# Changing a minibinder against dihydrofolate reductase

The target is dihydrofolate reductase from Pseudonocardiaceae.

Target sequence: MTGPIRLYMTMSLDGFVAGPDDRRGQELGRGGGRLFTWLDDRFGDGPSGQVYAEASATGAVIAGRRTYELAGRWGGDHHDGVPIHVLTRHPDDTPPGSVRYFTDVVACVEQARAAAGSRAVMVHGASAAQSLLTAGLLDELELHVVPVLLGAGRRLFGGGGPVELDLVRWLAGRDVLHLRYAVCR

Starting binder: MTEEEAEELARELLREYGIPEAIREVIMKNFKAFIRAFGDDIDEEGVEEEIKKLINAVLFQLENI

The predicted pose of the binder on its target:
């Protein structure tokens, strides 16, 4: 019994994951910090606490190399020792802890599923998520939709053809709507 | 530990990890809820684990840069 490969992503109501002019030094773009105010409720009794606890209980992580580096390699290890599987075309060093590099998407997913058992595998990074989607290996999207229209910014996915989704769960928090979609194949 | 000590440790860890300033600001704003929830029971390991969880929750978007 294997758990889903799931992407978690916060976005504005009009579909942006970062505000305009996202760049080094302004990584969330103009106004992008607004996307994360819902985390203030993560220890309360509402649905955002449930969502945070579920994400924190992930059984394994798949991350793109750039995302892994921008996370500061989580200081050497993920929270609670959750195993990290890094997709990279350039496995040019030995990462600390139990972190493993993979050049092959299928092998990466197989190892992450095995590590997670029945728990979900969390995907970090839009590039890694796109690679998994293209390979038919991304199972679910969890979207944290905040009540803001950013008007411009960075989209989650670009340039691909349509992908059908089934809505399988929705939870309304104080300042966010948590939507879970299954990816149709 | 005190609130000030927990916040200073959190900031130190984020700097040590090389987290971008804009992300550090978001994380520290959200770190306050951890202090409110756990107060007197917070220790250094708890701060480090919560910071790693917040990095996990916020950094999904950064690969686009």
């Amino acid at each position: 019994m294997t758990g889903p490969i799931r992407l978690y992503m916060t976005m504005s109501l009009d579909g942006f994951v970062a505000g305009p002019d996202d760049r080094r030094g302004q990584e969330l773009g103009r106004g992008g910090g607004r996307l994360f105010t819902w985390l203030d409720d993560r220890f309360g009794d509402g649905p955002s606490g449930q969502v945070y606890a579920e994400a924190s209980a992930t059984g394994a992580v798949i991350a793109g190399r750039r995302t892994y580096e921008l996370a500061g390699r989580w200081g050497g290890d993920h929270h609670d020792g959750v195993p990290i599987h890094v997709l990279t075309r350039h496995p040019d060093d030995t990462p600390p802890g139990s972190v493993r590099y993979f050049t092959d998407v299928v092998a990466c997913v197989e190892q992450a599923r095995a590590a997670a058992g029945s728990r979900a595998v969390m995907v970090h990074g839009a590039s890694a998520a796109q690679s998994l989607l293209t390979a038919g290996l991304l199972d679910e999207l969890e979207l944290h939709v905040v009540p803001v229209l950013l008007g411009a910014g960075r989209r989650l996915f670009g340039g691909g053809g349509p992908v059908e989704l089934d809505l399988v769960r929705w939870l309304a928090g104080r300042d966010v709507l948590h939507l879970r979609y299954a990816v149709c194949r | 530990m005190t609130e000030e000590e927990a916040e200073e440790l959190a900031r130190e860890l984020l700097r040590e990890y090389g987290i971008p300033e804009a992300i550090r600001e978001v994380i520290m704003k959200n770190f306050k809820a951890f202090i409110r929830a756990f107060g007197d029971d917070i220790d250094e390991e708890g701060v480090e684990e919560e910071i790693k969880k917040l990095i996990n929750a916020v950094l999904f978007q950064l690969e686009n840069i």

All structures here are predicted, and every binding outcome is computed from them rather than measured.

## 1. P20A and I55M

The binder's loop residue Pro20 rests on target Glu27, and its Ile55, in helix 3, lies against target Ala71 and Trp74. The predicted affinity conferred by P20A with I55M trails far behind that of the starting design, which remains the incumbent. The candidate has no reliable placement on the target, so contacts cannot explain the drop.

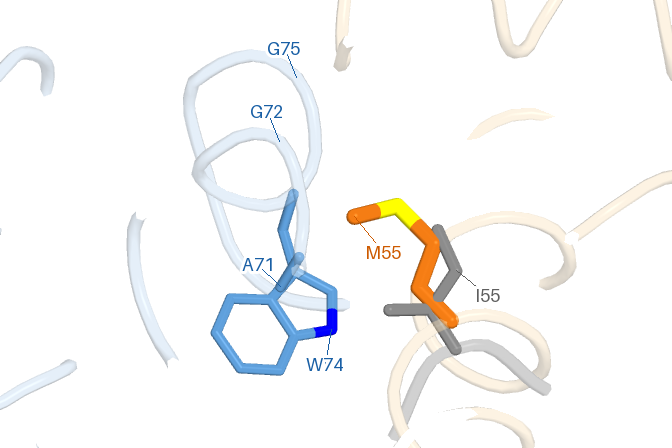
I55M, overlaid on the earlier pose near target Ala71 and Trp74, with the old side chain gray, the new one orange and target residues blue. The close-ups each come from a single predicted structure, whose polar contacts are dashed; the text goes by what most predictions agree on, which may be fewer bonds.

## 2. F60P, Q61N and E63H

At the end of binder helix 3, Phe60 touches target Met9, while Gln61 touches Met9 and Val17 and hydrogen-bonds to the Thr10 backbone. Binder Glu63 hydrogen-bonds to target Arg66 and Thr67. With these three changes, predicted binding gets better, and the candidate becomes the incumbent.

Pro60 adds contact with target His124. Asn61 keeps glutamine's partners, reaches target Phe36 and also bonds to the Val17 backbone. His63 trades the old bonds for contact with target Arg154. The shorter amide at 61 may fit the target backbone better, though no change is tested alone.

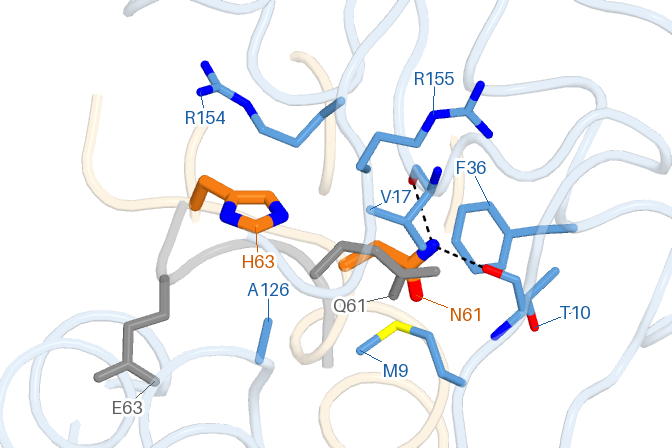
Q61N and E63H with target Met9, Thr10, Val17, Phe36 and Arg154.

## 3. F31I and N64Q

Binder Phe31, in helix 2, grazes target Arg42, and Asn64, in the tail, leans on target Arg66. The F31I/N64Q candidate is expected to lose affinity and is dropped. Gln64 hydrogen-bonds to target Thr67, but binder Ile23 leaves target Glu27 and binder Asn56 loses packing against target His78. Those losses may outweigh the new bond.

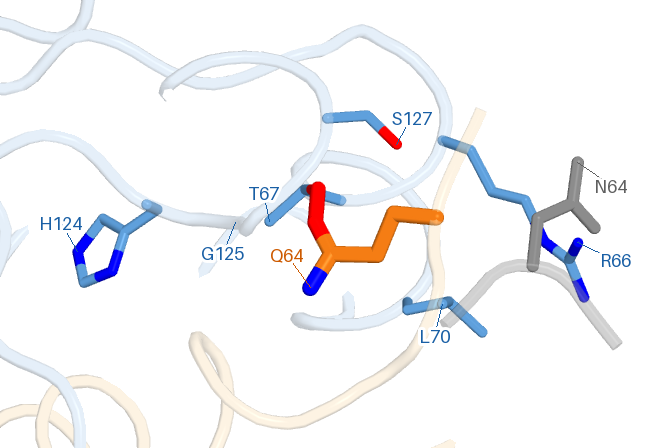
N64Q beside target Arg66 and Thr67.

## 4. I23V and L62A

Binder Ile23, in helix 2, and Leu62, in the tail, both sit against target Glu27 and Leu28. In the modelled complex, I23V with L62A enhances affinity, and both are carried forward. Val23 only brushes Leu28, and Ala62 keeps Glu27. Smaller side chains may ease crowding at this target loop, but their contributions cannot be separated.

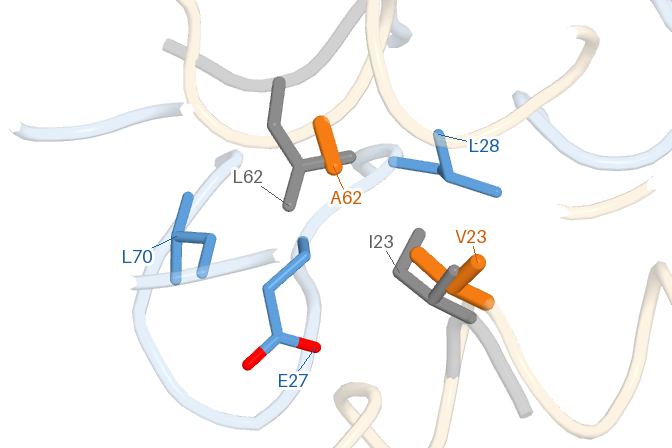
L62A and I23V near target Glu27, Leu28 and Leu70.

## 5. N30R and I65Q

Asn30, in binder helix 2, touches target Leu39 and hydrogen-bonds to the Phe36 backbone and, through its own backbone, to Arg42. The binder's terminal Ile65 skims target Arg66. After N30R and I65Q, the binder is predicted to hold on far more loosely than the incumbent. No dependable pose emerges. A long, positive side chain near target Arg42 is one possible cause.

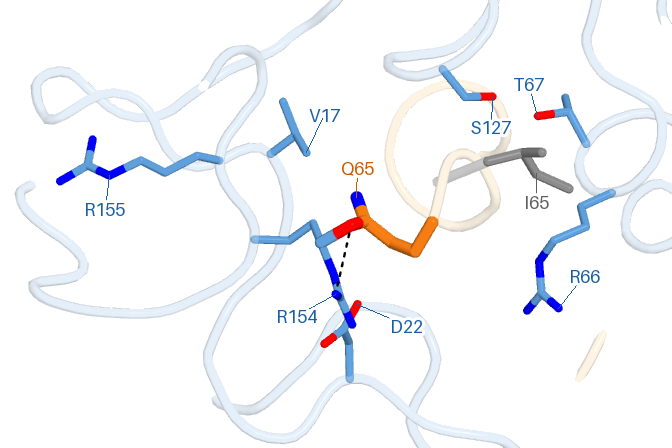
I65Q near target Asp22, Arg66 and Arg154.

## 6. F38M, K53Y and N56H

Binder Phe38, in helix 2, meets target Phe43. In helix 3, Lys53 lies on target Tyr52 and Ser56, and Asn56 hydrogen-bonds to target Trp74 and His78. The computed affinity conferred by these changes trails the incumbent's. Tyr53 touches target Arg42 and Tyr52, while His56 contacts target His78, Met122 and His124 without the old bonds. Met38 finds no lasting partner, so lost aromatic packing may contribute.

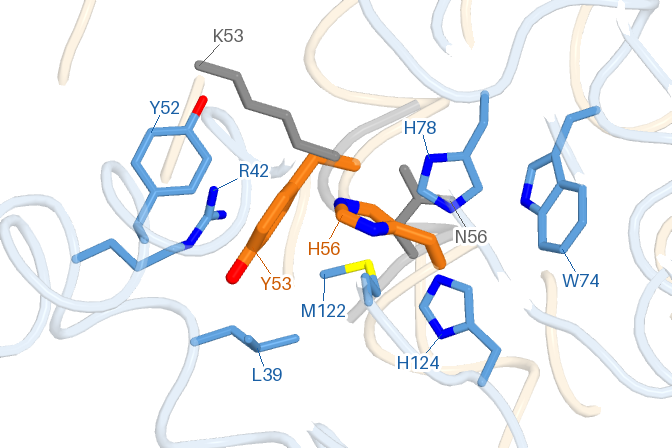
N56H and K53Y among target Arg42, Tyr52, His78 and His124.

## 7. F38L

This change alters only binder Phe38, the neighbor of target Phe43. When it comes to F38L, predicted binding gets worse. Like methionine, leucine fails to keep a steady contact, and binder Asn30 loses its bond to the target's Phe36 backbone. Hydrophobicity alone seems insufficient here: the ring's reach and flat face probably matter.

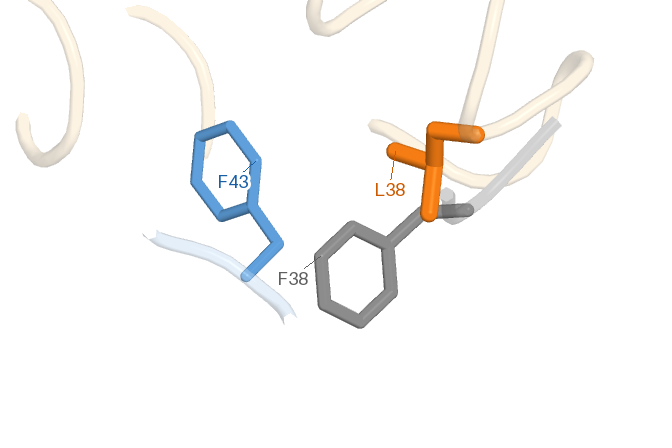
F38L beside target Phe43.

## 8. N30D, F31L and F34V

Along binder helix 2, Asn30 bonds to the target's Phe36 backbone, Phe31 grazes target Arg42, and Phe34 rests on target Phe43. This candidate is expected to lose a great deal of affinity. Asp30 forms a salt bridge with Arg42, while binder Glu50 loses its own bridge to that arginine and its bond to target Tyr52. Neither Leu31 nor Val34 stays in contact. The new charge pair may merely displace an existing one.

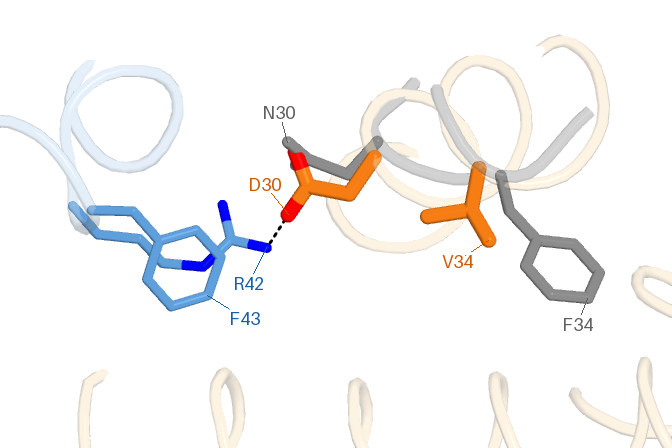
N30D and F34V near target Arg42 and Phe43, with the old binder overlaid on the new pose.

## 9. F31E and I65M

Binder Phe31 and Ile65 make only glancing contact with target Arg42 and Arg66, respectively. In the modelled complex, F31E with I65M sharply reduces affinity. The pose is too uncertain to interpret. Phe31 might support the binder's own fold, which a charge could disturb, but that is conjecture.

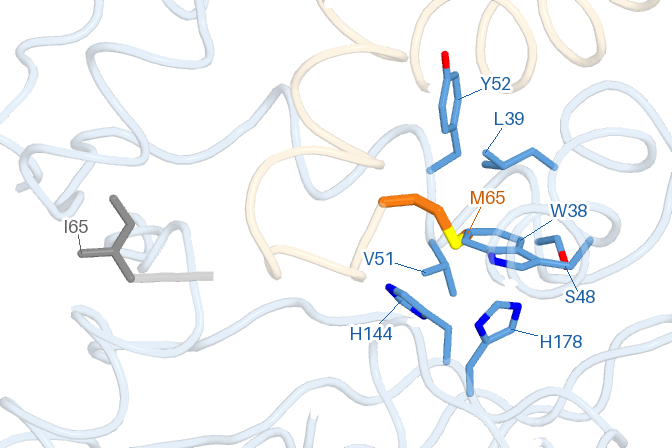
I65M, overlaid on the earlier pose, with target Trp38, Leu39 and Tyr52.

## 10. A33R

Ala33, in binder helix 2, sits against target Asp40. After A33R, the binder is predicted to hold on more loosely than the incumbent. Arg33 touches Asp40 without forming a salt bridge. Binder Asn30 loses its bond to the target's Phe36 backbone, and binder Leu54 leaves target Arg42, suggesting that the extra bulk shifts the fit.

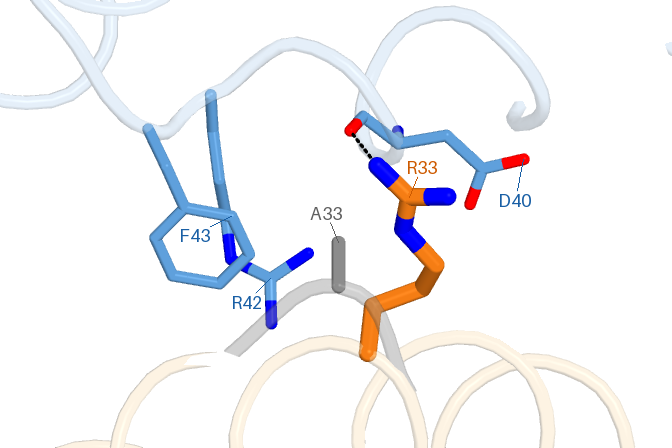
A33R near target Asp40, Arg42 and Phe43.

## 11. V23S and H63Q

Binder Val23 brushes target Leu28, and binder His63 lightly touches target Arg66 and Leu70. The predicted affinity conferred by V23S with H63Q falls far below the incumbent's. Ser23 remains marginal, Gln63 gains a backbone bond to Arg66 and contact with target Ala126, and binder Leu59 leaves target Ala71. Polar serine may suit Leu28 poorly, though either change could be responsible.

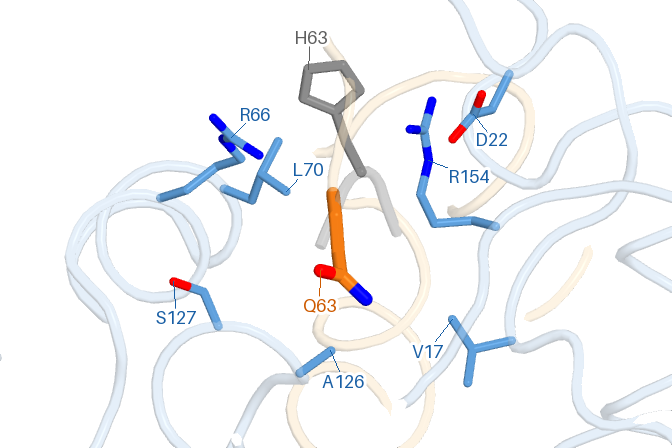
H63Q among target Arg66, Leu70 and Ala126.

## 12. A22K

Ala22, early in binder helix 2, skims target Gln26, Glu27 and Leu28. With A22K, modelled binding gets much worse. Lys22 only grazes the loop and makes no salt bridge with Glu27. Farther away, binder Asn30 loses its bond to the target's Phe36 backbone, and binder Glu50 loses packing on target Tyr52. Lysine may be too long here, though the local contacts hardly explain so large a drop.

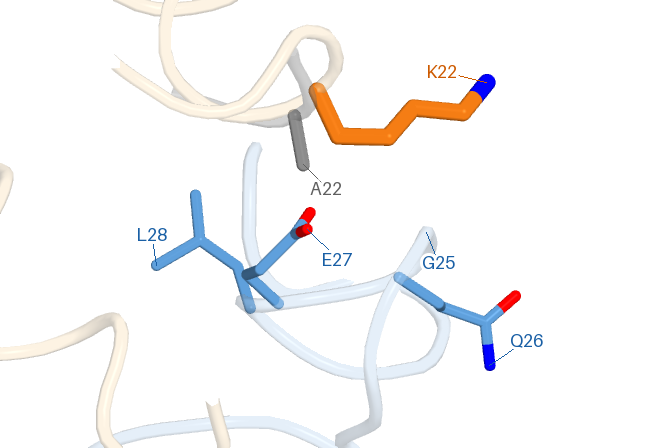
A22K beside target Gly25, Gln26, Glu27 and Leu28.

## 13. F31I, E50D and L54F

Binder Phe31 grazes target Arg42. From binder helix 3, Leu54 presses on that arginine, while Glu50 forms a salt bridge with it and hydrogen-bonds to target Tyr52. The candidate is expected to lose much of its affinity. No trustworthy pose results, but shortening the acid while enlarging its neighbor could spoil the fit around Arg42.

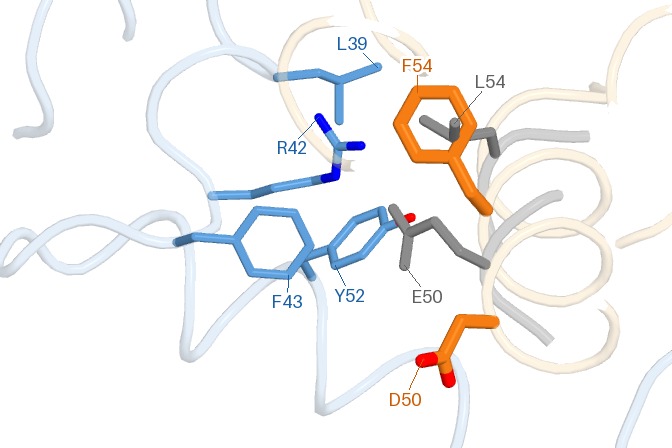
L54F and E50D, overlaid on the earlier pose, near target Arg42, Phe43 and Tyr52.

## 14. L59F and I65P

Leu59, in binder helix 3, nestles against target Leu70 and Ala71, and binder Ile65 skims target Arg66. In the modelled complex, this pair of changes reduces affinity. Phe59 adds target Thr67 and Pro65 meets target Asp22, but binder Ile19 leaves Ala71 and binder Leu54 leaves target Arg42. The larger ring may displace neighboring contacts, although proline's effect is not isolated.

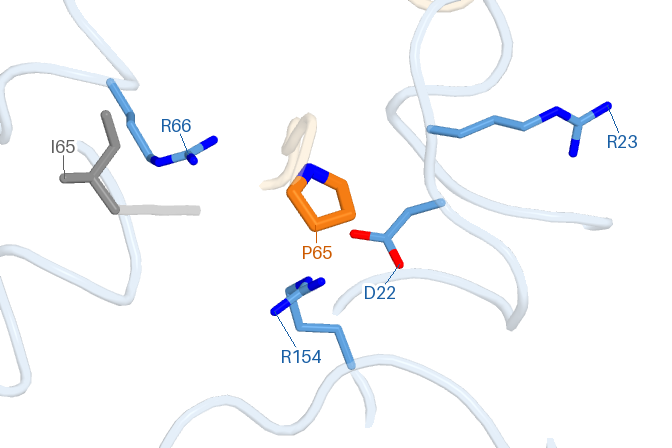
I65P near target Asp22 and Arg66, with the old binder overlaid on the new pose.

## 15. N56G

Asn56, in binder helix 3, hydrogen-bonds to target Trp74 and His78 and touches His124. After N56G, the binder is predicted to hold on more tightly, making this candidate the incumbent. Gly56 bonds through its backbone to His124, while binder Lys52 gains a backbone bond to Trp74 and contact with His78. Removing the side chain probably lets the helix settle closer, consistent with bulkier histidine appearing in a weaker candidate.

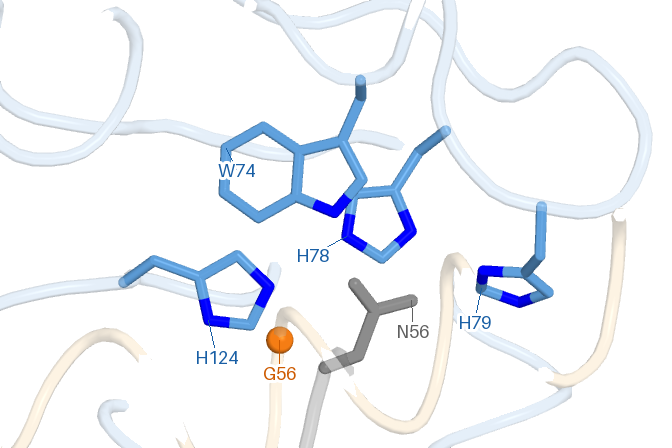
N56G among target Trp74, His78, His79 and His124.

## 16. Y17F

Tyr17, in binder helix 1, lies against target Trp74 and Gly75. The predicted affinity conferred by Y17F roughly equals the incumbent's, and the change is not kept. Phe17 retains both contacts and adds a backbone-to-backbone bond with target Gly72. The ring appears to matter more than the hydroxyl.

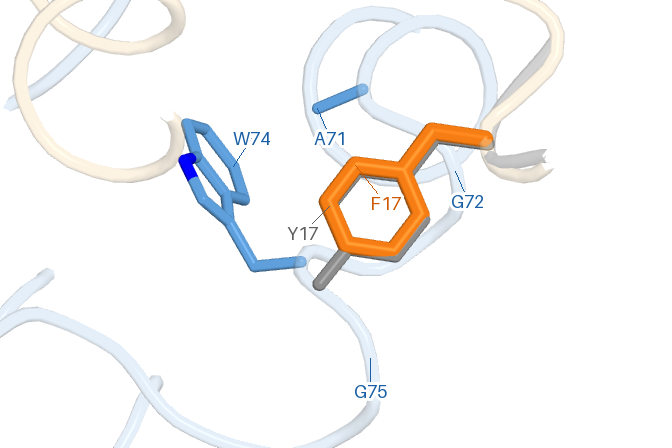
Y17F near target Gly72, Trp74 and Gly75.

## The final design and what the target favors

The best design is candidate 15, carrying I23V, N56G, F60P, Q61N, L62A and E63H. Its interface is modelled with confidence, and its predicted binding far exceeds that of the start.

Final binder: MTEEEAEELARELLREYGIPEAVREVIMKNFKAFIRAFGDDIDEEGVEEEIKKLIGAVLPNAHNI

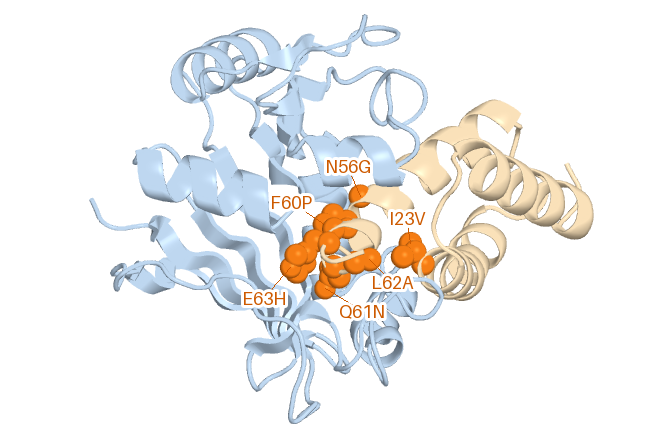
The final complex, with the target pale blue, the binder pale orange and side chains that differ from the start as orange spheres.

The predictions favor aromatic binder residues against target Phe43, most clearly Phe38 and possibly Phe34, and either tested ring at binder position 17 against target Trp74. They favor small residues where the surfaces approach closely: Ala22 by the target's Glu27 loop, Ala33 by target Asp40 and Gly56 by target His124.

Evidence from combined changes is less certain. It supports keeping binder Asn30, Glu50 and Leu54 around target Arg42, aliphatic Ile55 and Leu59 against target Ala71, and compact Val23 and Ala62 by target Leu28 and Glu27. It also supports binder Pro60, Asn61 and His63 as a group, with Asn61 bonding to the target's Thr10 and Val17 backbones.

The predictions disfavor long, positive side chains at binder positions 22 and 33, even beside target acids, and the loss of the ring at 38. Binder Phe31 and Ile65 also deserve caution: every candidate replacing either is predicted to bind more weakly, though always with other changes present.